Designing a nanobody against an archaeal DUF86 protein

How does a binder cover an oily surface that is studded with charges? The site considered here, on a DUF86 domain-containing protein from Archaea, is mostly helical and mixes methionines, leucines and aromatic rings with many glutamates. Burying nonpolar groups is generally favorable, but stripping water from a carboxylate is costly unless another partner takes its place.

The target sequence is: MKERDYASYIEDIIEHMNYSEEFIKCMTFEEFAKDKKTIFSVTKCIEIVGEATKHIPDSVREKYPEVPWREMAGIRDRLVHGYFKVNLEIIWMTVTQEFPELRPMIEKVLDDADI

The starting nanobody (VHH) is: QWQLVESGGGLVQAGGSLRLSCTASGFTISTRLMAWYRQTAGNEREWVAFISAGGDTGYAKSVKGRFTISRDNAKNTVYLQMNSLKPEDTAVYYCATREPGHYLGYYDHWGQGTPVTVSS

All structures and outcomes here are computed predictions, and none has been confirmed by experiment. Residues are numbered sequentially along each chain, without an antibody numbering scheme. Mutations are always in the binder, and each step is built on and compared with the incumbent, the best design so far.

1. What happens when Ser52Trp in CDR2 and Gly105Leu in CDR3 enlarge two small residues? Ser52 grazes target Gln97, while Gly105 lightly brushes target Arg78 and Ile90. Result: Predicted affinity falls, and the starting design remains the incumbent. The variant cannot be placed reliably on the target. Crowding is possible, but neither mutation can be singled out.

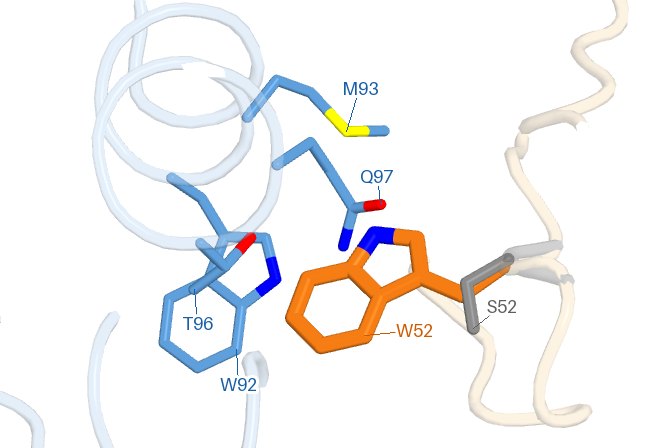
Ser52Trp is laid onto the earlier pose, with the old side chain gray, the new one orange, and target Trp92, Met93, Thr96 and Gln97 blue. Here and below, any dashes link polar atoms that lie close in one sampled model; a bond that most other predictions lack is treated as absent in the text.

2. How does the more polar pair Leu33Thr and Tyr106Glu fare? Leu33 in CDR1 rests on target Met93, and Tyr106 in CDR3 lies against target Glu71 and Arg78, hydrogen bonding to the latter. Result: Computed binding is essentially unchanged, so the incumbent stays. Thr33 still meets target Met93, whereas Glu106 has no lasting partner. The tyrosine's contacts seem dispensable in this design, unless the two mutations offset each other.

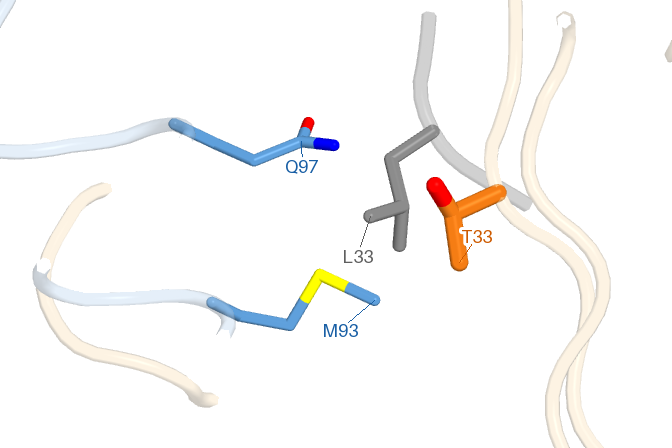
Leu33Thr is shown beside target Met93 and Gln97.

3. What does an aromatic ring do in CDR3, through Gly101Phe? The glycine makes only glancing contact with target Pro68, Glu98, Glu101 and Leu102. Result: The variant underperforms in silico and is set aside. With no trustworthy pose, the cause is uncertain, though a rigid, nonpolar ring may fit poorly between the loop and the nearby carboxylates.

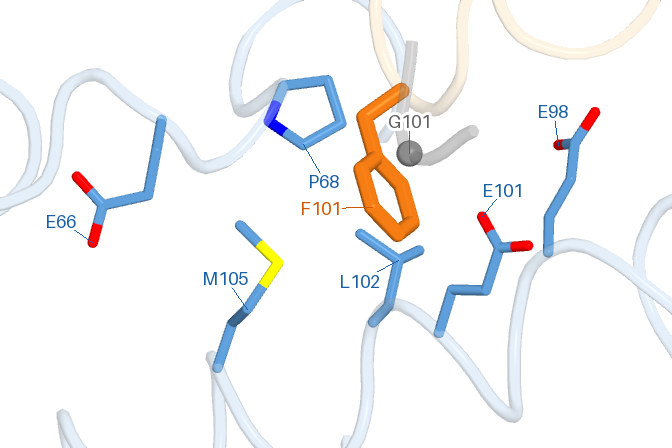
Gly101Phe appears among target Glu66, Pro68, Glu98, Glu101, Leu102 and Met105.

4. What follows from combining Phe50Arg with Arg98Ser? Phe50 in CDR2 nestles against target Phe29, Trp92 and Met93, and Arg98 in CDR3 forms a salt bridge with target Glu98. Result: The modelled interaction gets weaker, and no dependable arrangement emerges. One mutation brings charge to a hydrophobic patch and the other removes a charge pair, so either could be responsible. Neither is kept.

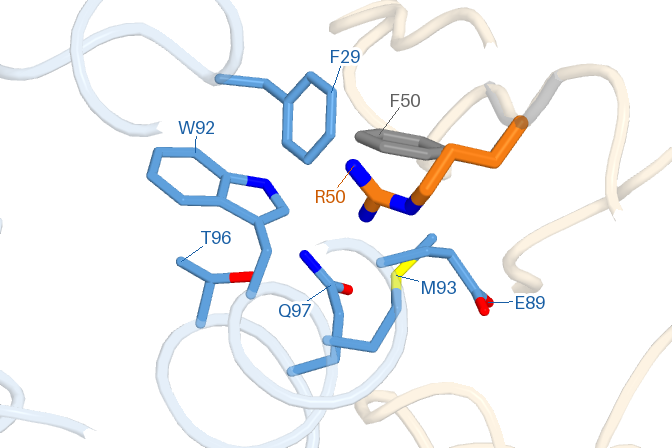
Phe50Arg is overlaid on the earlier pose near target Phe29, Glu89, Trp92 and Met93.

5. What if position 50 changes alone and stays hydrophobic, as in Phe50Met? A flexible chain replaces the ring that meets target Phe29, Trp92 and Met93. Result: The mutation is predicted to impair binding, and Phe50 stays. The pose is uncertain, but the outcome suggests that this patch calls for a particular shape as well as a nonpolar surface.

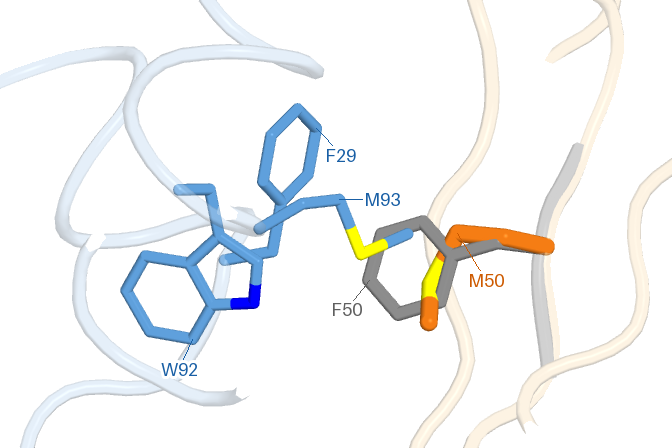
Phe50Met is superimposed on the earlier pose beside target Phe29, Trp92 and Met93.

6. How do Leu33Trp and Pro100Asn act together? Leu33 contacts target Met93, while Pro100 in CDR3 only skims target Glu101. Result: Predicted affinity rises sharply, and this variant becomes the incumbent. Trp33 spreads across target Trp92, Met93 and Gln97, Asn100 has no steady partner, and binder Tyr106 loses its hydrogen bond to target Arg78. The broad indole offers a plausible explanation, although this step cannot separate the two mutations.

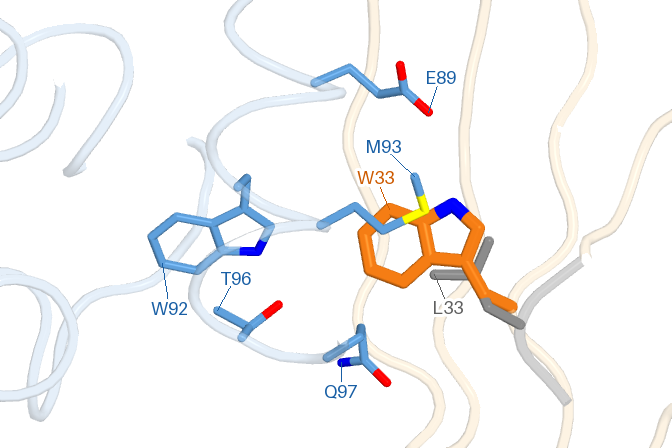
Leu33Trp is shown with target Glu89, Trp92, Met93, Thr96 and Gln97.

7. What does Trp33Thr do on its own? It puts a short, branched side chain where the indole covers target Trp92, Met93 and Gln97. Result: Computed binding goes down, so Trp33 is retained. Thr33 reaches only target Met93, a residue that binder Phe50 now contacts again and binder Tyr107 leaves. Because Asn100 is present in both designs, the comparison shows that the tryptophan matters, probably through its wider coverage.

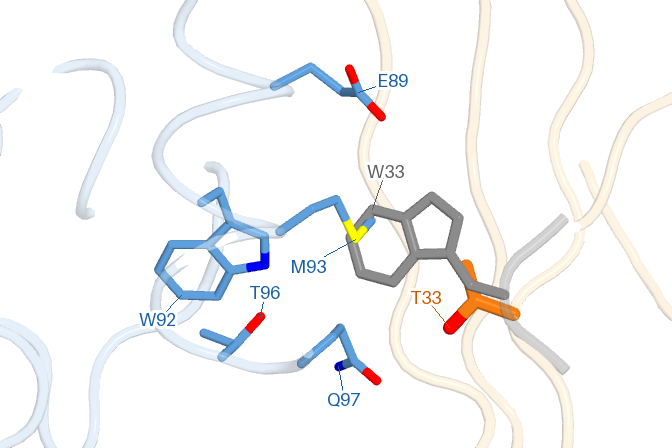
Trp33Thr is drawn near target Trp92, Met93 and Gln97.

8. What comes of pairing Trp33Ser with His102Leu? Trp33 spans target Trp92, Met93 and Gln97, whereas His102 in CDR3 just brushes target Pro68 and Glu71. Result: The modelled interaction gets much weaker, and the incumbent stands. Binder Leu102 settles against target Pro68, Leu102 and Met105, but Ser33 hardly reaches target Met93. Binder Phe50 again replaces Tyr107 against that methionine, and binder Arg98 loses a salt bridge to target Glu101. The added hydrophobic contacts apparently cannot make up for these losses.

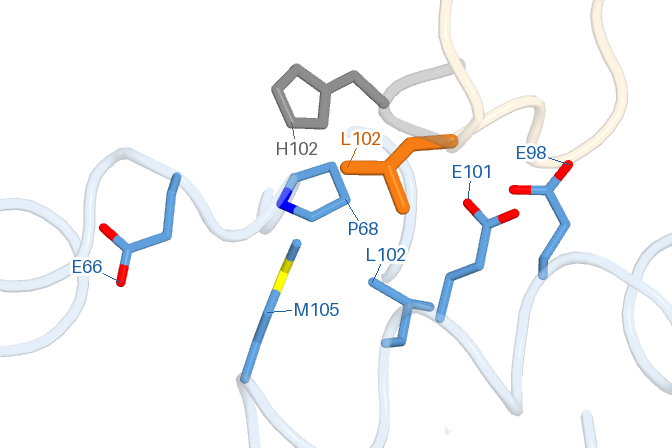
His102Leu is shown among target Pro68, Glu101, Leu102 and Met105.

9. How does a branched aliphatic side chain serve in Phe50Ile? In the incumbent, Phe50 leans on target Phe29 and Trp92. Result: Predicted affinity falls steeply, and the mutation is dropped. No reliable pose is available to inspect. Since methionine also falls short here, a reasonable inference is that the two target aromatics favor a flat ring as their neighbor.

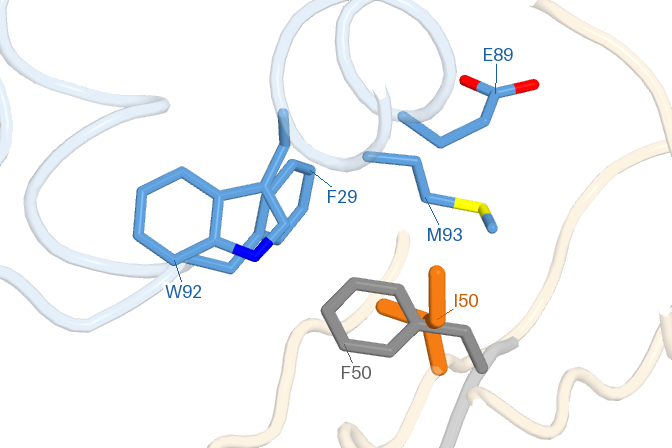
Phe50Ile appears beside target Phe29, Glu89, Trp92 and Met93.

10. What happens when Gly105Ile and Tyr107Ala redistribute bulk within CDR3? Gly105 grazes target Ile90 and Thr94, while Tyr107 lies against target Glu89 and Met93 and hydrogen bonds to the glutamate. Result: The pair underperforms badly in silico and is discarded. Its placement is unresolved. Alanine cannot reproduce the tyrosine's interactions, and isoleucine may restrict the loop, but their shares of the effect are unknown.

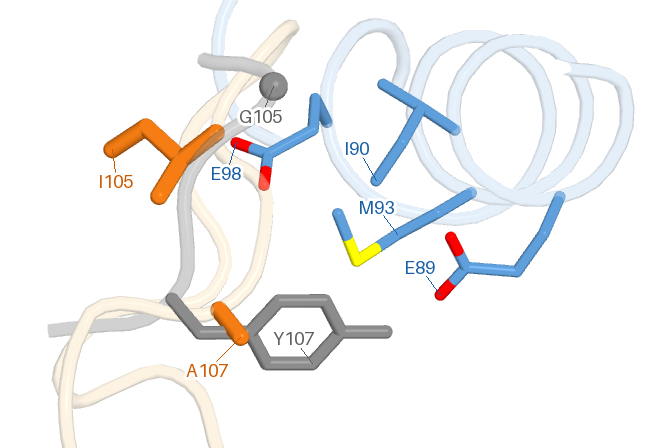
Gly105Ile and Tyr107Ala are laid onto the earlier pose with target Glu89, Ile90, Met93 and Glu98.

11. Where do Trp33Met and Gly101Arg lead? Trp33 covers target Trp92, Met93 and Gln97, and Gly101 sits just within reach of target Pro68 and Glu101. Result: Computed binding goes down by a wide margin, leaving the incumbent in place. Met33 keeps target Met93 and Gln97 but misses Trp92, while Arg101 forms a salt bridge with target Glu101. Binder His102 gains contact with target Pro68, and binder Leu104 parts from target Ile75. Losing the indole may outweigh the new charge pair, though the arginine is not tested alone.

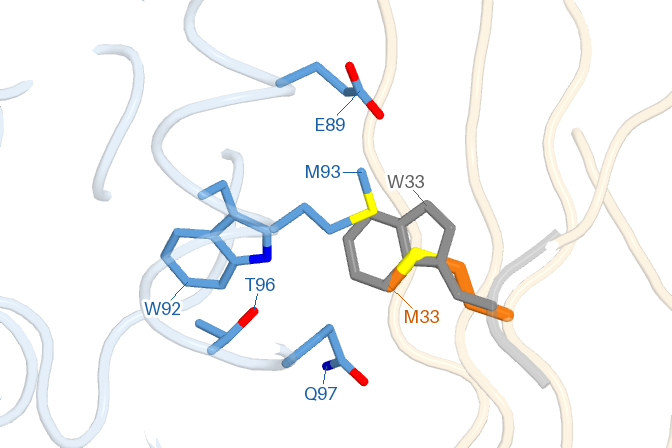
Trp33Met is shown near target Trp92, Met93 and Gln97.

12. What is the effect of two CDR1 mutations, Trp33Leu and Ala35His? Trp33 rests across target Trp92, Met93 and Gln97, and Ala35 scarcely meets target Glu89. Result: Together they are predicted to impair binding severely, and neither is carried forward. There is no credible pose. Leucine probably covers less of the helix, as in the starting design, and histidine may crowd the space around position 35.

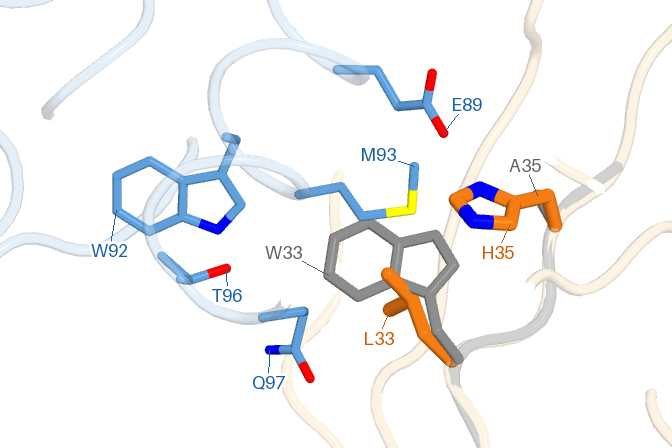
Trp33Leu and Ala35His are overlaid on the earlier pose near target Glu89, Trp92, Met93 and Gln97.

13. How does the interface respond to Phe50Tyr with Tyr106Arg? Phe50 adjoins target Phe29 and Trp92, while Tyr106 now only brushes target Arg78. Result: The modelled interaction gets far weaker, and the incumbent holds. The geometry is too uncertain to show why. A hydroxyl may be costly to bury in the aromatic patch, or the new arginine may be repelled by target Arg78.

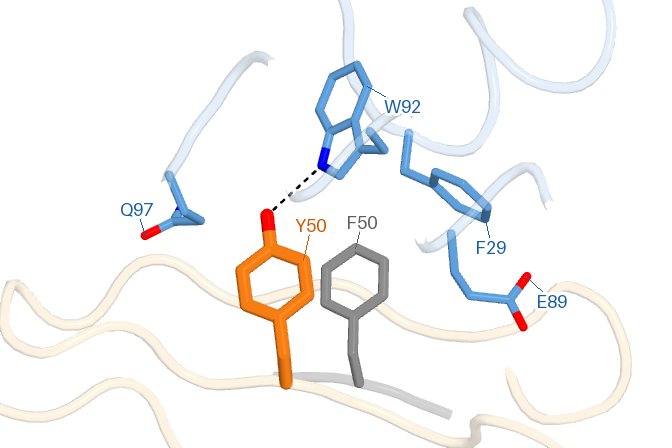
Phe50Tyr is drawn with target Phe29, Glu89, Trp92 and Gln97.

14. What if Arg98His and Tyr107Asp shift the charge of CDR3? Arg98 lies along target Glu98 and forms salt bridges with it and target Glu101. Tyr107 contacts target Met93 and hydrogen bonds to target Glu89. Result: Predicted affinity falls a long way, and both mutations are rejected. No convincing pose emerges, but making the loop more negative beside several glutamates plausibly trades attraction for repulsion.

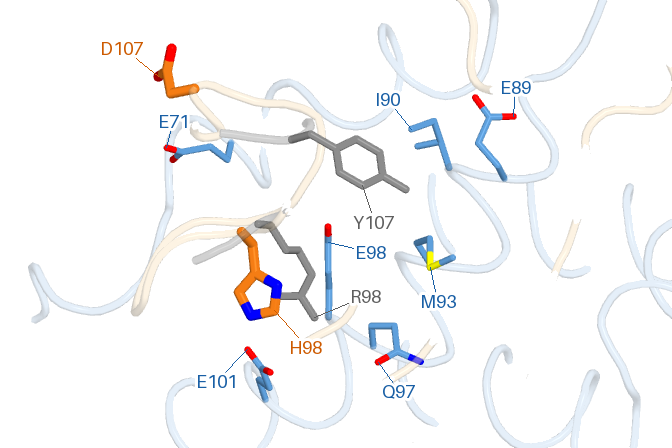
Arg98His and Tyr107Asp are shown with target Glu89, Met93, Glu98 and Glu101.

15. What does Gly101Lys do by itself? The glycine has only marginal contact with target Pro68 and Glu101. Result: The variant outperforms the incumbent in silico and replaces it. Lys101 forms a salt bridge with target Glu101, which binder Arg98 releases while gaining contact with target Met93. Binder His102 meets target Pro68, and binder Trp33 slips off target Trp92. A flexible, positive side chain seems to suit this acidic spot better than phenylalanine does, which also hints that Trp33Met is the costly mutation in step 11.

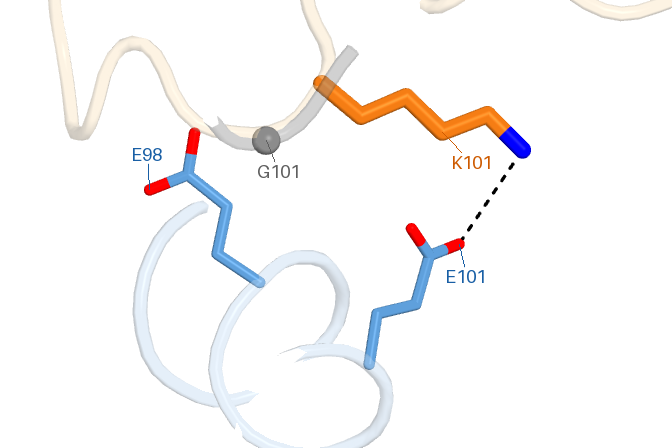
Gly101Lys appears beside target Glu98 and Glu101.

16. How do Asn100Pro and Gly105Met affect the design? Asn100 has no consistent target contact, and Gly105 skims target Ile90, Met93 and Glu98. Result: Computed binding goes up, and both mutations enter the incumbent. Pro100 also lacks a steady partner, and Met105 only grazes target Glu71 and Arg78, so their own contacts do not explain the gain. The loop may instead settle differently: binder Arg98 regains its bridge to target Glu101, and binder Tyr103 meets target Glu101 and Leu102. The contacts that step 15 adds with target Met93 and Pro68 disappear.

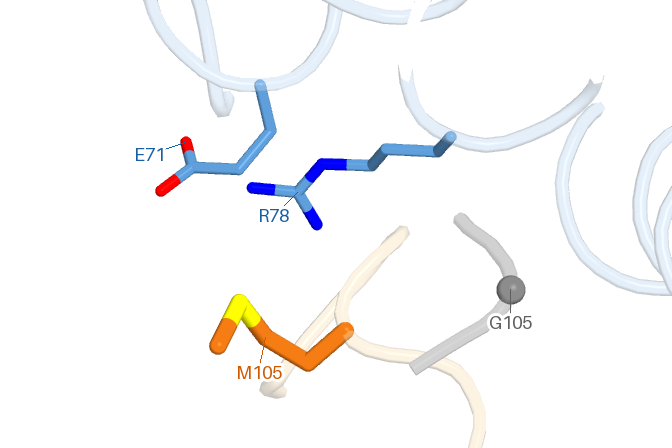
Gly105Met is shown near target Glu71 and Arg78, with the old binder laid onto the new pose.

17. Does side-chain shape matter in Met105Leu? The unbranched methionine touches target Glu71 and Arg78 only lightly. Result: The modelled interaction gets weaker, so Met105 stays. Leu105 presses more closely on target Glu71, and binder Tyr103 gains a hydrogen bond to target Glu101. However, binder Arg98 loses its packing against target Glu98 and its bridge to target Glu101, and binder Tyr106 leaves target Ile90. Branching may disturb the loop, an idea consistent with steps 1 and 10.

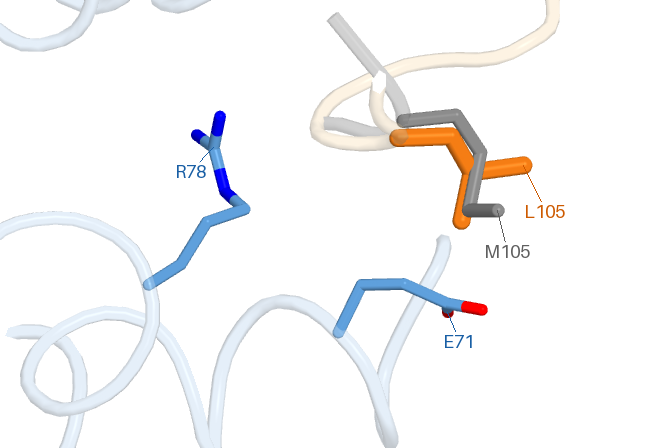
Met105Leu is drawn beside target Glu71 and Arg78.

The best design overall comes from step 16 and far outperforms the start in silico. It carries Leu33Trp, Gly101Lys and Gly105Met, with position 100 back at proline.

Its sequence is: QWQLVESGGGLVQAGGSLRLSCTASGFTISTRWMAWYRQTAGNEREWVAFISAGGDTGYAKSVKGRFTISRDNAKNTVYLQMNSLKPEDTAVYYCATREPKHYLMYYDHWGQGTPVTVSS

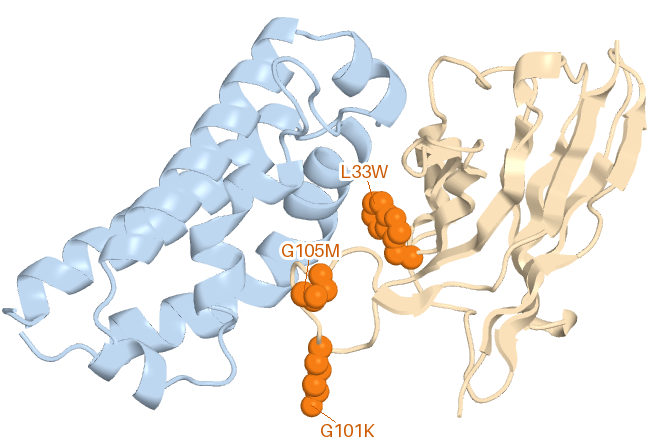
The whole final complex shows the target in pale blue and the binder in pale orange, with side chains that differ from the start as orange spheres.

What, then, does this target want? The predictions favor aromatic cover for its hydrophobic patch: binder Trp33 across target Trp92, Met93 and Gln97, and binder Phe50 against target Phe29 and Trp92, with framework Trp47 alongside. In the confidently modelled final interface, binder Tyr103, Leu104, Tyr106 and Tyr107 extend that cover over target Pro68, Met72, Ile75, Ile90, Met93 and Leu102, although none is mutated alone.

Near target Glu98 and Glu101, the predictions favor flexible, positive side chains. Binder Arg98 bridges both glutamates, and lysine is preferred to glycine at binder position 101, even though its own salt bridge is not among the final contacts. At binder position 105, methionine fares best when accompanied by Pro100.

The same predictions argue against shrinking binder Trp33, replacing Phe50, putting phenylalanine at 101 or adding a branched side chain at 105. On the less direct evidence of paired mutations, they also discourage giving up binder Arg98 or Tyr107.